# Mutating a minibinder against a bacterial dUTP diphosphatase

The target is a bacterial dUTP diphosphatase.

Target sequence: MKILVKRINQAARLPVYNHPGDAGLDLFSCQAMTIDPGETAAVPTGLQLAIPFGYAGLVWDKSGLALQGIHRLAGVVDAGYRGEVKIVLTNLSQTPFVITSGMKIAQLLIQPVEIPEPVEVETLDETRRGEAGFGSTGLF

Starting binder sequence: RVEALRREIARNLSPRQFREAMRLAERAGRQNGVDMPGPFASADDERAALQILYLLYRHFLRKGSPDYRRAKRELARLQ

Co-folded model of the target and the binder:
Amino acid sequence: MKILVKRINQAARLPVYNHPGDAGLDLFSCQAMTIDPGETAAVPTGLQLAIPFGYAGLVWDKSGLALQGIHRLAGVVDAGYRGEVKIVLTNLSQTPFVITSGMKIAQLLIQPVEIPEPVEVETLDETRRGEAGFGSTGLF
Amino acid sequence: RVEALRREIARNLSPRQFREAMRLAERAGRQNGVDMPGPFASADDERAALQILYLLYRHFLRKGSPDYRRAKRELARLQ
């Protein structure tokens, strides 16, 4: 399987697997910037993607950055999306987070997805799990 | 130049701010694979070091000051 990648910024780096067997492609900032404590920012990658139909791009944070209090928000990249991929990060730490141009800031998984037709019903069948979920929001 | 910028930062920030900026710069350098004391192995490493220093310098400067505005311009040139 291939994903098509267009660079729209000379500072952009192509997504890459860092190690054999990695689940996600590394994503890089194309811009030097800071995210201050408590701030949320969209970090540009300088990339546009063509993800095949039947798949979604899933942007996930990197564990080392997450441990430092840098969290990814959102991150579903639809197969039809042709805009610049931006990585939404929030800084939950007490120090500024410094991003250089070309820094690894996230990873991208290419996930098969089902595209079901939702069908409204008045009732659902009973299951062994029954009430085990989130309480009163279930049919039981 | 990284050394010239470090000296400017030392002159224009308080001693406490300078120590904090340098501590954060070393942390950012490790995240980027750049040894912030130098010497720098490549032009890309030197550029990353300058980006780190200007970002932290600007962070501690008063918004809208002449030095803040200059740091912002220099960062734009380093993109």

All structures and binding outcomes here are computed predictions, not laboratory measurements.

## 1. L24->V and H59->N

Q: Binder L24, on helix 2, rests against target T95 and P96. Binder H59, on helix 3, hydrogen-bonds to target D36 and also touches P96. What do L24->V and H59->N do?

A: The calculation disfavors the pair, and the starting design remains the incumbent, our best so far. V24 only grazes P96, N59 only grazes D36, and binder L55 loses target V98. The smaller side chains probably fall short of their partners.

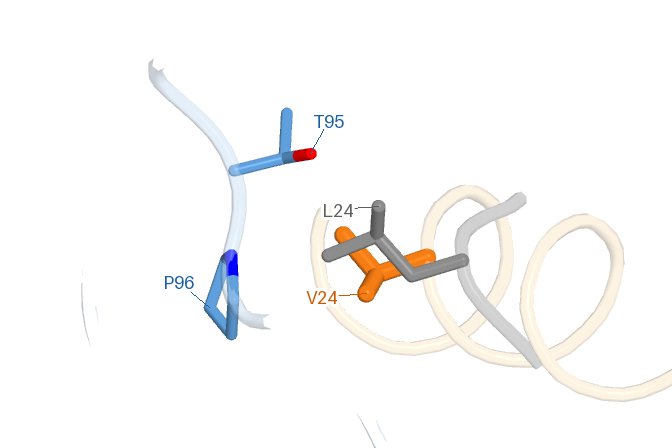
L24->V beside target T95 and P96, with the old side chain gray, the new one orange and target residues blue. Here and below, any dashes link polar atoms that lie close in one sampled model; the text follows the consensus of the predictions, so the two can differ.

## 2. L24->Y and Q51->M

Q: Binder Q51, on helix 3, lies against target A32 and T100 and hydrogen-bonds to the backbone of S101. How does Q51->M fare alongside L24->Y, at the position facing T95 and P96?

A: This mutant is disfavored and finds no reliable placement on the target. Methionine cannot replace the hydrogen bond, and tyrosine may be too bulky, so either could be responsible.

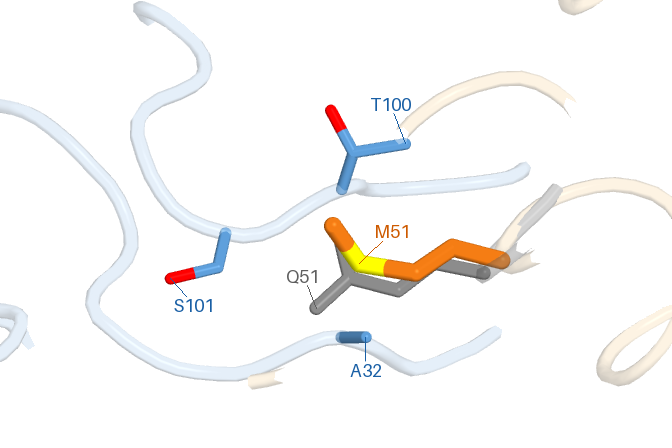
Q51->M with target A32, T100 and S101.

## 3. A21->F and Q51->E

Q: Binder A21, on helix 2, has no lasting contact with the target, while Q51 meets A32, T100 and S101. What follows from A21->F with Q51->E?

A: The calculation favors the mutant, which becomes the incumbent. F21 stays clear of the target, and E51 keeps the glutamine's contacts. Binder N32 gains hydrogen bonds to the backbone of target V98 and T100, and binder Q31 trades target M103 for F97. A carboxylate may accept the S101 backbone bond better, or F21 may adjust the helices. We cannot divide the credit.

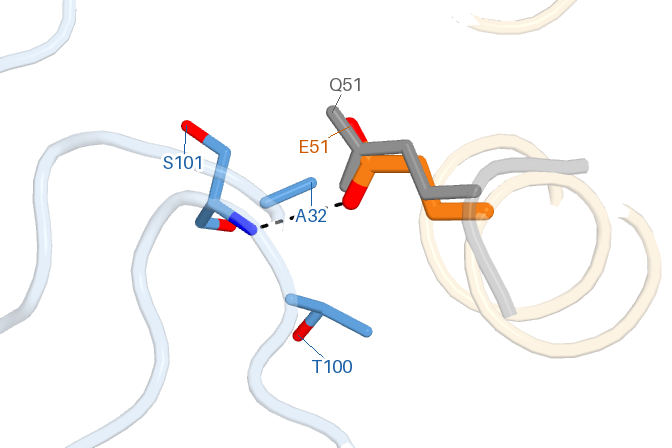
Q51->E with target A32, T100 and S101.

## 4. I52->T and L55->D

Q: On helix 3, binder I52 touches target V98 and T100, and L55 lies across A32, M33, T34 and V98. How are I52->T and L55->D received?

A: They are strongly disfavored. D55 hydrogen-bonds to the side chain and backbone of T34, but both mutated positions lose V98, as does binder N32. The new bonds probably cannot repay the lost nonpolar contact and the cost of drawing a charge out of water.

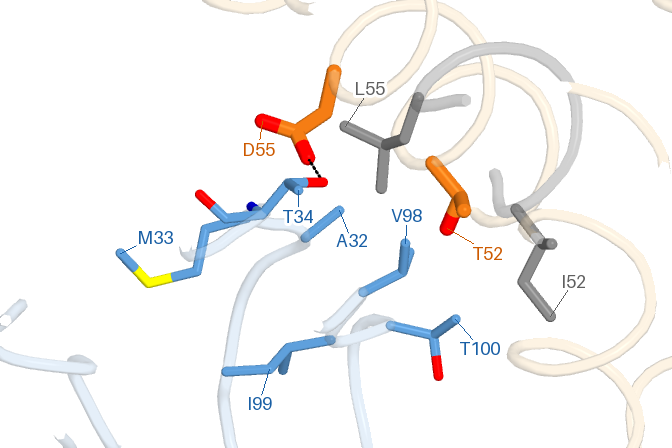
L55->D and I52->T with target A32, M33, T34, V98 and T100.

## 5. L24->I, E51->I and L55->K

Q: Binder L24 meets target T95 and P96, E51 bonds to the S101 backbone, and L55 spans A32 to T34 and V98. What comes of L24->I, E51->I and L55->K?

A: The calculation strongly disfavors them and yields no dependable complex. Isoleucine at 51 cannot make the hydrogen bond, and lysine brings charge to a largely nonpolar patch. Both are plausible causes, though the altered branching at 24 may contribute.

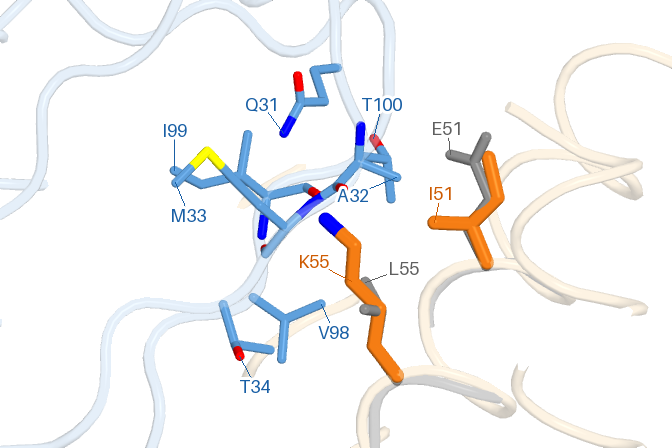
L55->K and E51->I laid onto the earlier design's pose, near target A32, T34, V98 and T100.

## 6. L56->W

Q: Binder L56, on helix 3, touches target V98. What happens with L56->W alone?

A: It is strongly disfavored, and the binder's position becomes uncertain. Here the blame falls on one mutation. Tryptophan is hydrophobic too, but its double ring probably does not fit the space beside V98.

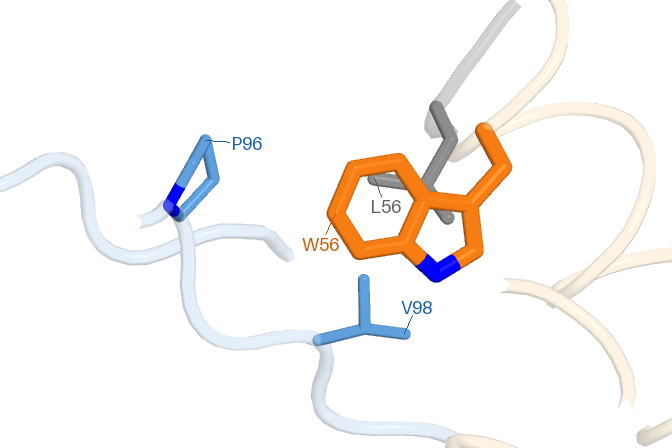
L56->W with target P96 and V98.

## 7. R23->F

Q: Binder R23, on helix 2, just brushes target T95. Does R23->F matter?

A: The calculation is about neutral, and the incumbent stays. F23 makes no persistent target contact. This position seems too peripheral for either the charge or the ring to count for much.

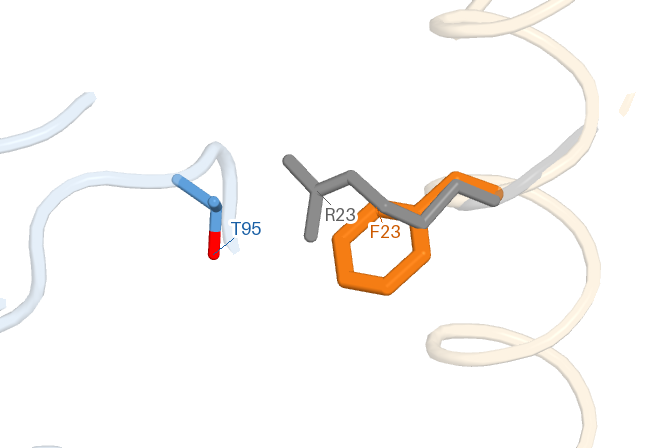
R23->F near target T95.

## 8. L24->M, L55->M and Q79->Y

Q: Binder L24 touches target T95 and P96, L55 covers A32 to T34 and V98, and the terminal Q79 touches A32. What about L24->M, L55->M and Q79->Y?

A: This combination is strongly disfavored. M55 keeps all the leucine's partners, M24 keeps only P96, and Y79 moves to S101. These modest shifts do not explain so large a drop, although flexible methionines may cost more to hold in place.

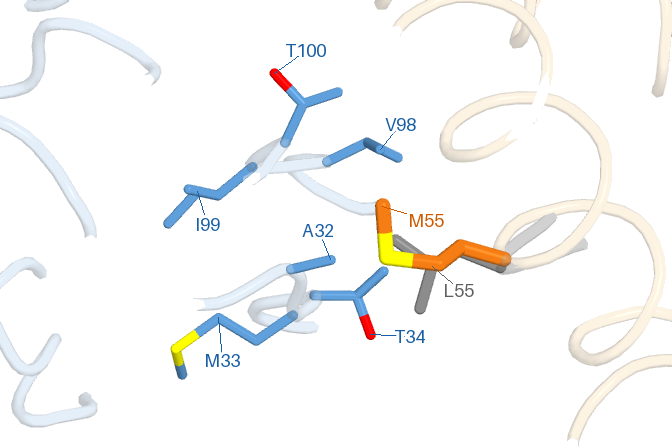
L55->M with target A32, M33, T34 and V98.

## 9. A28->V, L55->I and H59->S

Q: Binder A28, on helix 2, shares target V98 with L55, and H59 reaches D36 and P96. Where do A28->V, L55->I and H59->S lead?

A: They lead to a strongly disfavored mutant with no settled binding position. Valine and isoleucine branch close to the backbone, which suits helices less well and may crowd V98. Serine is probably too short to reach D36.

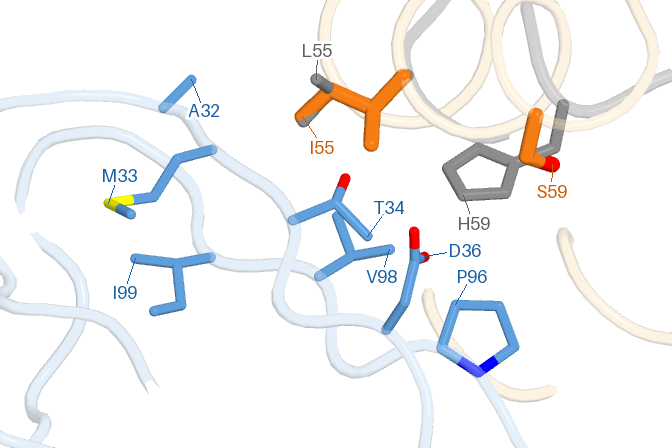
L55->I and H59->S with target A32, T34, D36, P96 and V98.

## 10. L55->D

Q: Binder L55 sits against target A32, M33, T34 and V98. How does L55->D do when I52 is left intact?

A: The calculation strongly disfavors it and cannot place the binder with confidence. Aspartate therefore does harm without the I52->T of mutant 4, probably because a short, charged side chain cannot cover this patch as leucine does.

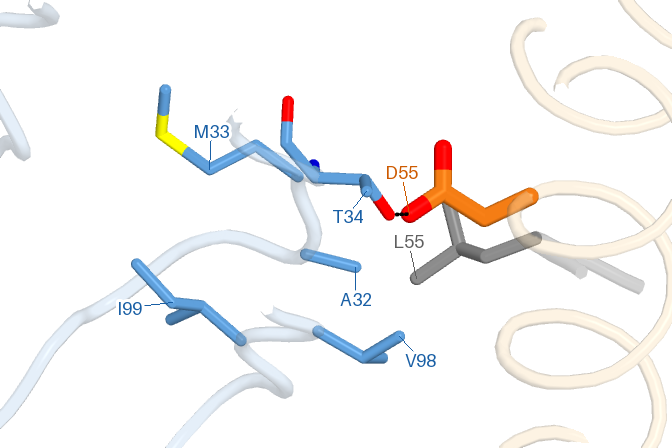
L55->D with target A32, M33, T34 and V98.

## 11. E51->Y and I52->M

Q: Binder E51 touches target A32 and T100 and bonds to S101, while I52 meets V98 and T100. What is the verdict on E51->Y with I52->M?

A: The pair is strongly disfavored, and no trustworthy arrangement emerges. Tyrosine's hydroxyl lies beyond a rigid ring and is unlikely to reproduce the S101 bond. Methionine may also fit differently, so the cause stays open.

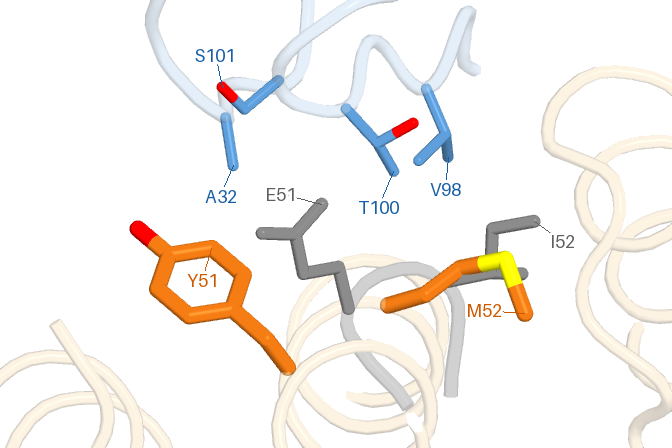
E51->Y and I52->M with target A32, V98, T100 and S101.

## 12. I52->V and L56->Y

Q: Binder I52 and L56 both contact target V98, and I52 also touches T100. How do I52->V and L56->Y compare with the incumbent?

A: They are strongly disfavored, leaving the complex poorly defined. Together with the tryptophan mutant, this suggests that position 56 lacks room for a large ring, though shortening residue 52 may add to the loss.

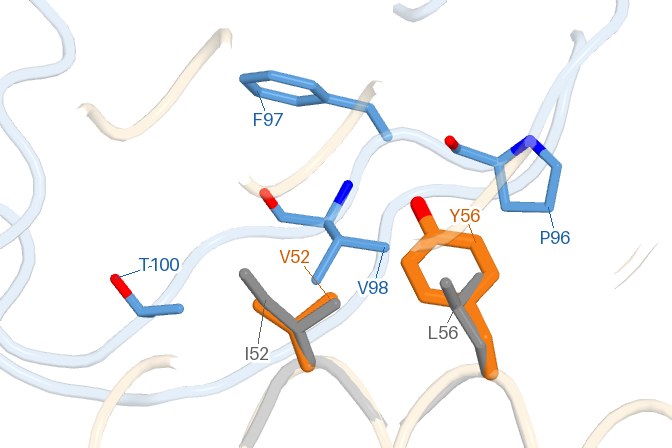
I52->V and L56->Y laid onto the earlier design's pose, near target P96, F97, V98 and T100.

## 13. H59->R

Q: Binder H59 hydrogen-bonds to target D36 and leans on P96. What does H59->R change?

A: It is favored by the calculation and joins A21->F and Q51->E in the new incumbent. R59 forms a salt bridge with D36 and keeps P96, although binder I52 loses V98. Arginine's reach and dependable positive charge probably suit the aspartate better than a mostly neutral histidine, or the shorter asparagine and serine tried in combinations.

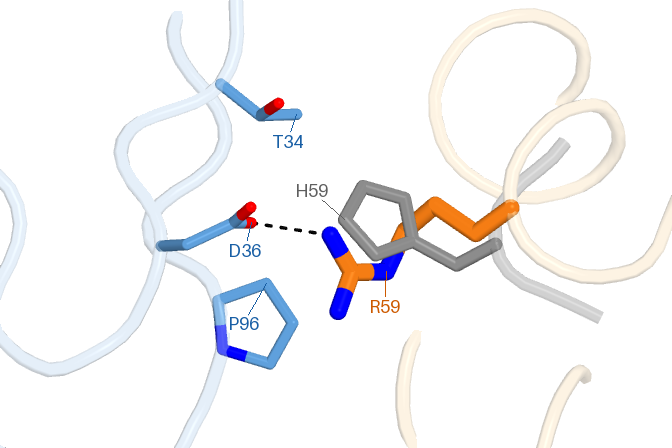
H59->R with target T34, D36 and P96.

## 14. R6->L, I9->V and A25->V

Q: Binder R6 and I9, on helix 1, and A25, on helix 2, make no regular contact with the target. What do R6->L, I9->V and A25->V bring?

A: The calculation shows no clear preference, so they are not carried forward. All remain off the interface. Binder R27 adds contact with target T95, and Q79 with A32, apparently to little effect.

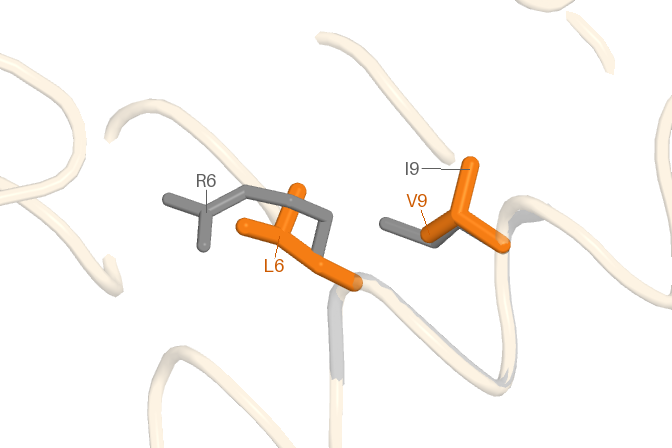
R6->L and I9->V, with no target residue close enough to be drawn.

## 15. Q31->F and L55->Q

Q: Binder Q31, on helix 2, hydrogen-bonds to target Q68 and touches F97. L55 occupies the patch from A32 to V98. How do Q31->F and L55->Q turn out?

A: The mutant is disfavored. F31 touches Q68 and F97 but cannot make the hydrogen bond. Q55 keeps A32, M33 and V98 and bonds to the T34 side chain and the backbone of M33, T34 and I99. Burying polar groups may cost as much as these bonds return, or the change at 31 may be responsible.

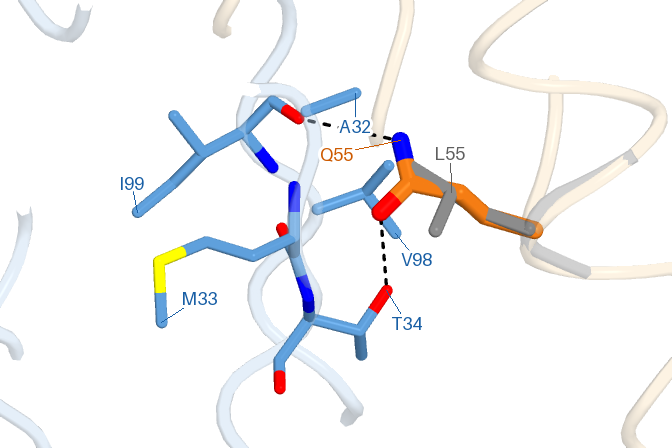
L55->Q with target A32, M33, T34, V98 and I99.

## 16. A28->V, Q31->S and E51->K

Q: Binder A28 touches target V98, Q31 bonds to Q68, and E51 now bonds to both the backbone and side chain of S101. What results from A28->V, Q31->S and E51->K?

A: The calculation strongly disfavors the trio and gives no convincing docked structure. Valine may crowd V98, serine may not reach Q68, and lysine cannot accept hydrogen bonds as glutamate does. Any of these could contribute.

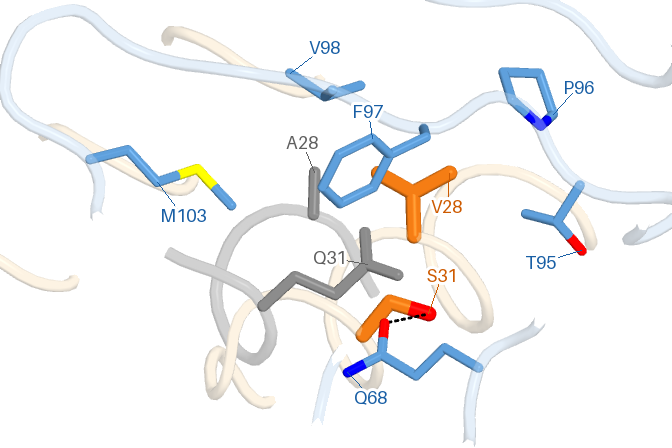
Q31->S and A28->V with target Q68, F97, V98 and M103.

## 17. N32->I, A48->H and L55->F

Q: Binder N32, on helix 2, hydrogen-bonds to target V98 and T100 and touches M103. A48, on helix 3, meets T100, and L55 covers A32 to T34 and V98. What about N32->I, A48->H and L55->F?

A: This mutant is strongly disfavored, with no reliable fit to the target. Isoleucine cannot make the asparagine's side-chain bonds, and the rings at 48 and 55 may be too large for their sites.

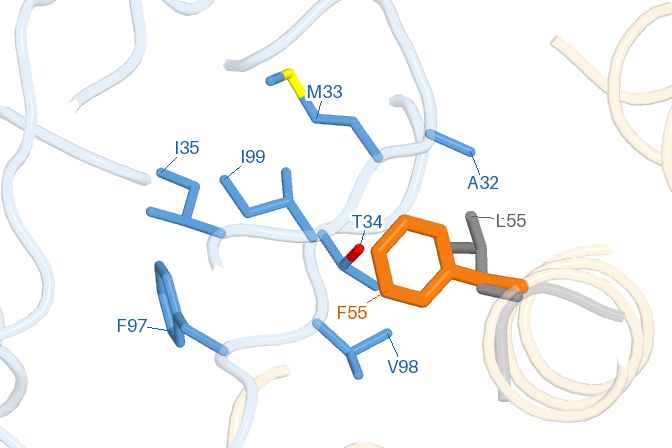
L55->F laid onto the earlier design's pose, near target A32, M33, T34 and V98.

## 18. Q31->R, E46->A and A48->T

Q: Binder Q31 meets target Q68 and F97, A48 touches T100, and E46, on helix 3, has no stable target contact. How do Q31->R, E46->A and A48->T perform?

A: They are strongly disfavored, although R31 and T48 keep the old partners and A46 stays off the target. The losses appear elsewhere: binder N32 gives up its bonds to the V98 and T100 backbone, and R27 its bond to T95. The larger side chains may nudge helix 2 out of place.

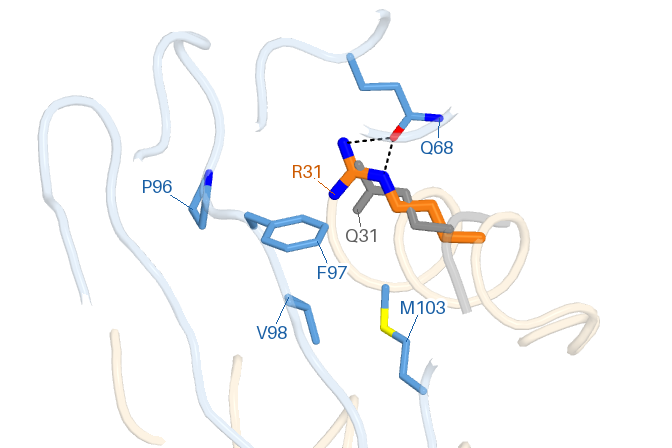
Q31->R with target Q68, F97, V98 and M103.

## 19. R27->H, L75->F and R77->A

Q: Binder R27, on helix 2, hydrogen-bonds to target T95. On helix 4, L75 skims target A32 and R77 has no consistent contact. What is the effect of R27->H, L75->F and R77->A?

A: The calculation favors this mutant, making it the incumbent. H27 rests against T95 without the hydrogen bond, F75 makes fuller contact with A32, and A77 stays off the target. Binder R47 loses a bond to the S101 backbone. The added nonpolar contact may explain the gain, but no mutation is tested alone.

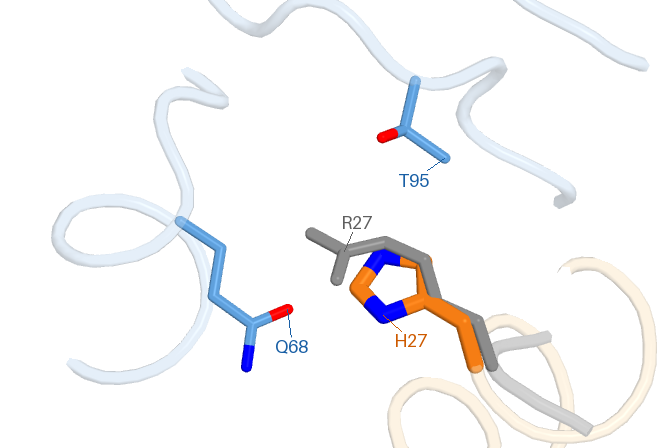
R27->H with target Q68 and T95.

## What this target wants

The best design carries A21->F, R27->H, Q51->E, H59->R, L75->F and R77->A. The calculation strongly favors it over the start, and its predicted interface is confident.

Final binder sequence: RVEALRREIARNLSPRQFREFMRLAEHAGRQNGVDMPGPFASADDERAALEILYLLYRRFLRKGSPDYRRAKREFAALQ

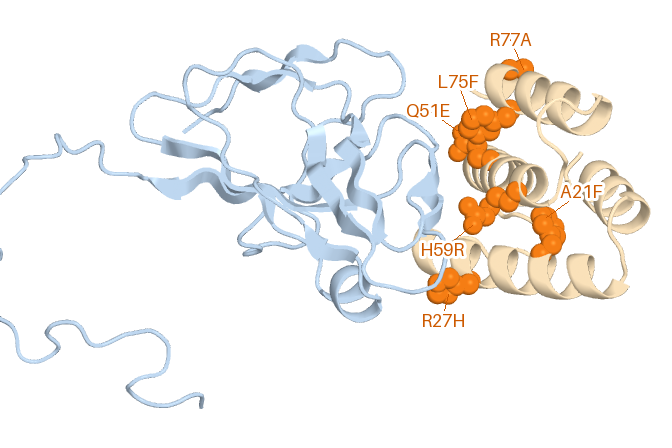
The final complex, with the target pale blue, the binder pale orange and the side chains that differ from the start as orange spheres.

The predictions favor a compact nonpolar center around target V98, made of binder A28, I52, L55 and L56, with L55 also reaching target A32 and M33. Every mutant that replaces L55 is disfavored, though only aspartate is tested alone.

Around that center, they favor well-placed polar groups. Binder Q31 bonds to target Q68, N32 to V98 and T100, and E51 to the S101 backbone. The best-supported gain is a long, positive side chain at binder 59, opposite target D36. A small A48 beside target T100, H27 against T95 and F75 against A32 complete the modelled interface, with less evidence for each individually.

The predictions argue against aspartate at binder 55 and large rings at 56. Less directly, they discourage enlarging 28 or 48 and removing the hydrogen-bond acceptor at 51. Above all, they caution against trading the close nonpolar fit at V98 for extra hydrogen bonds.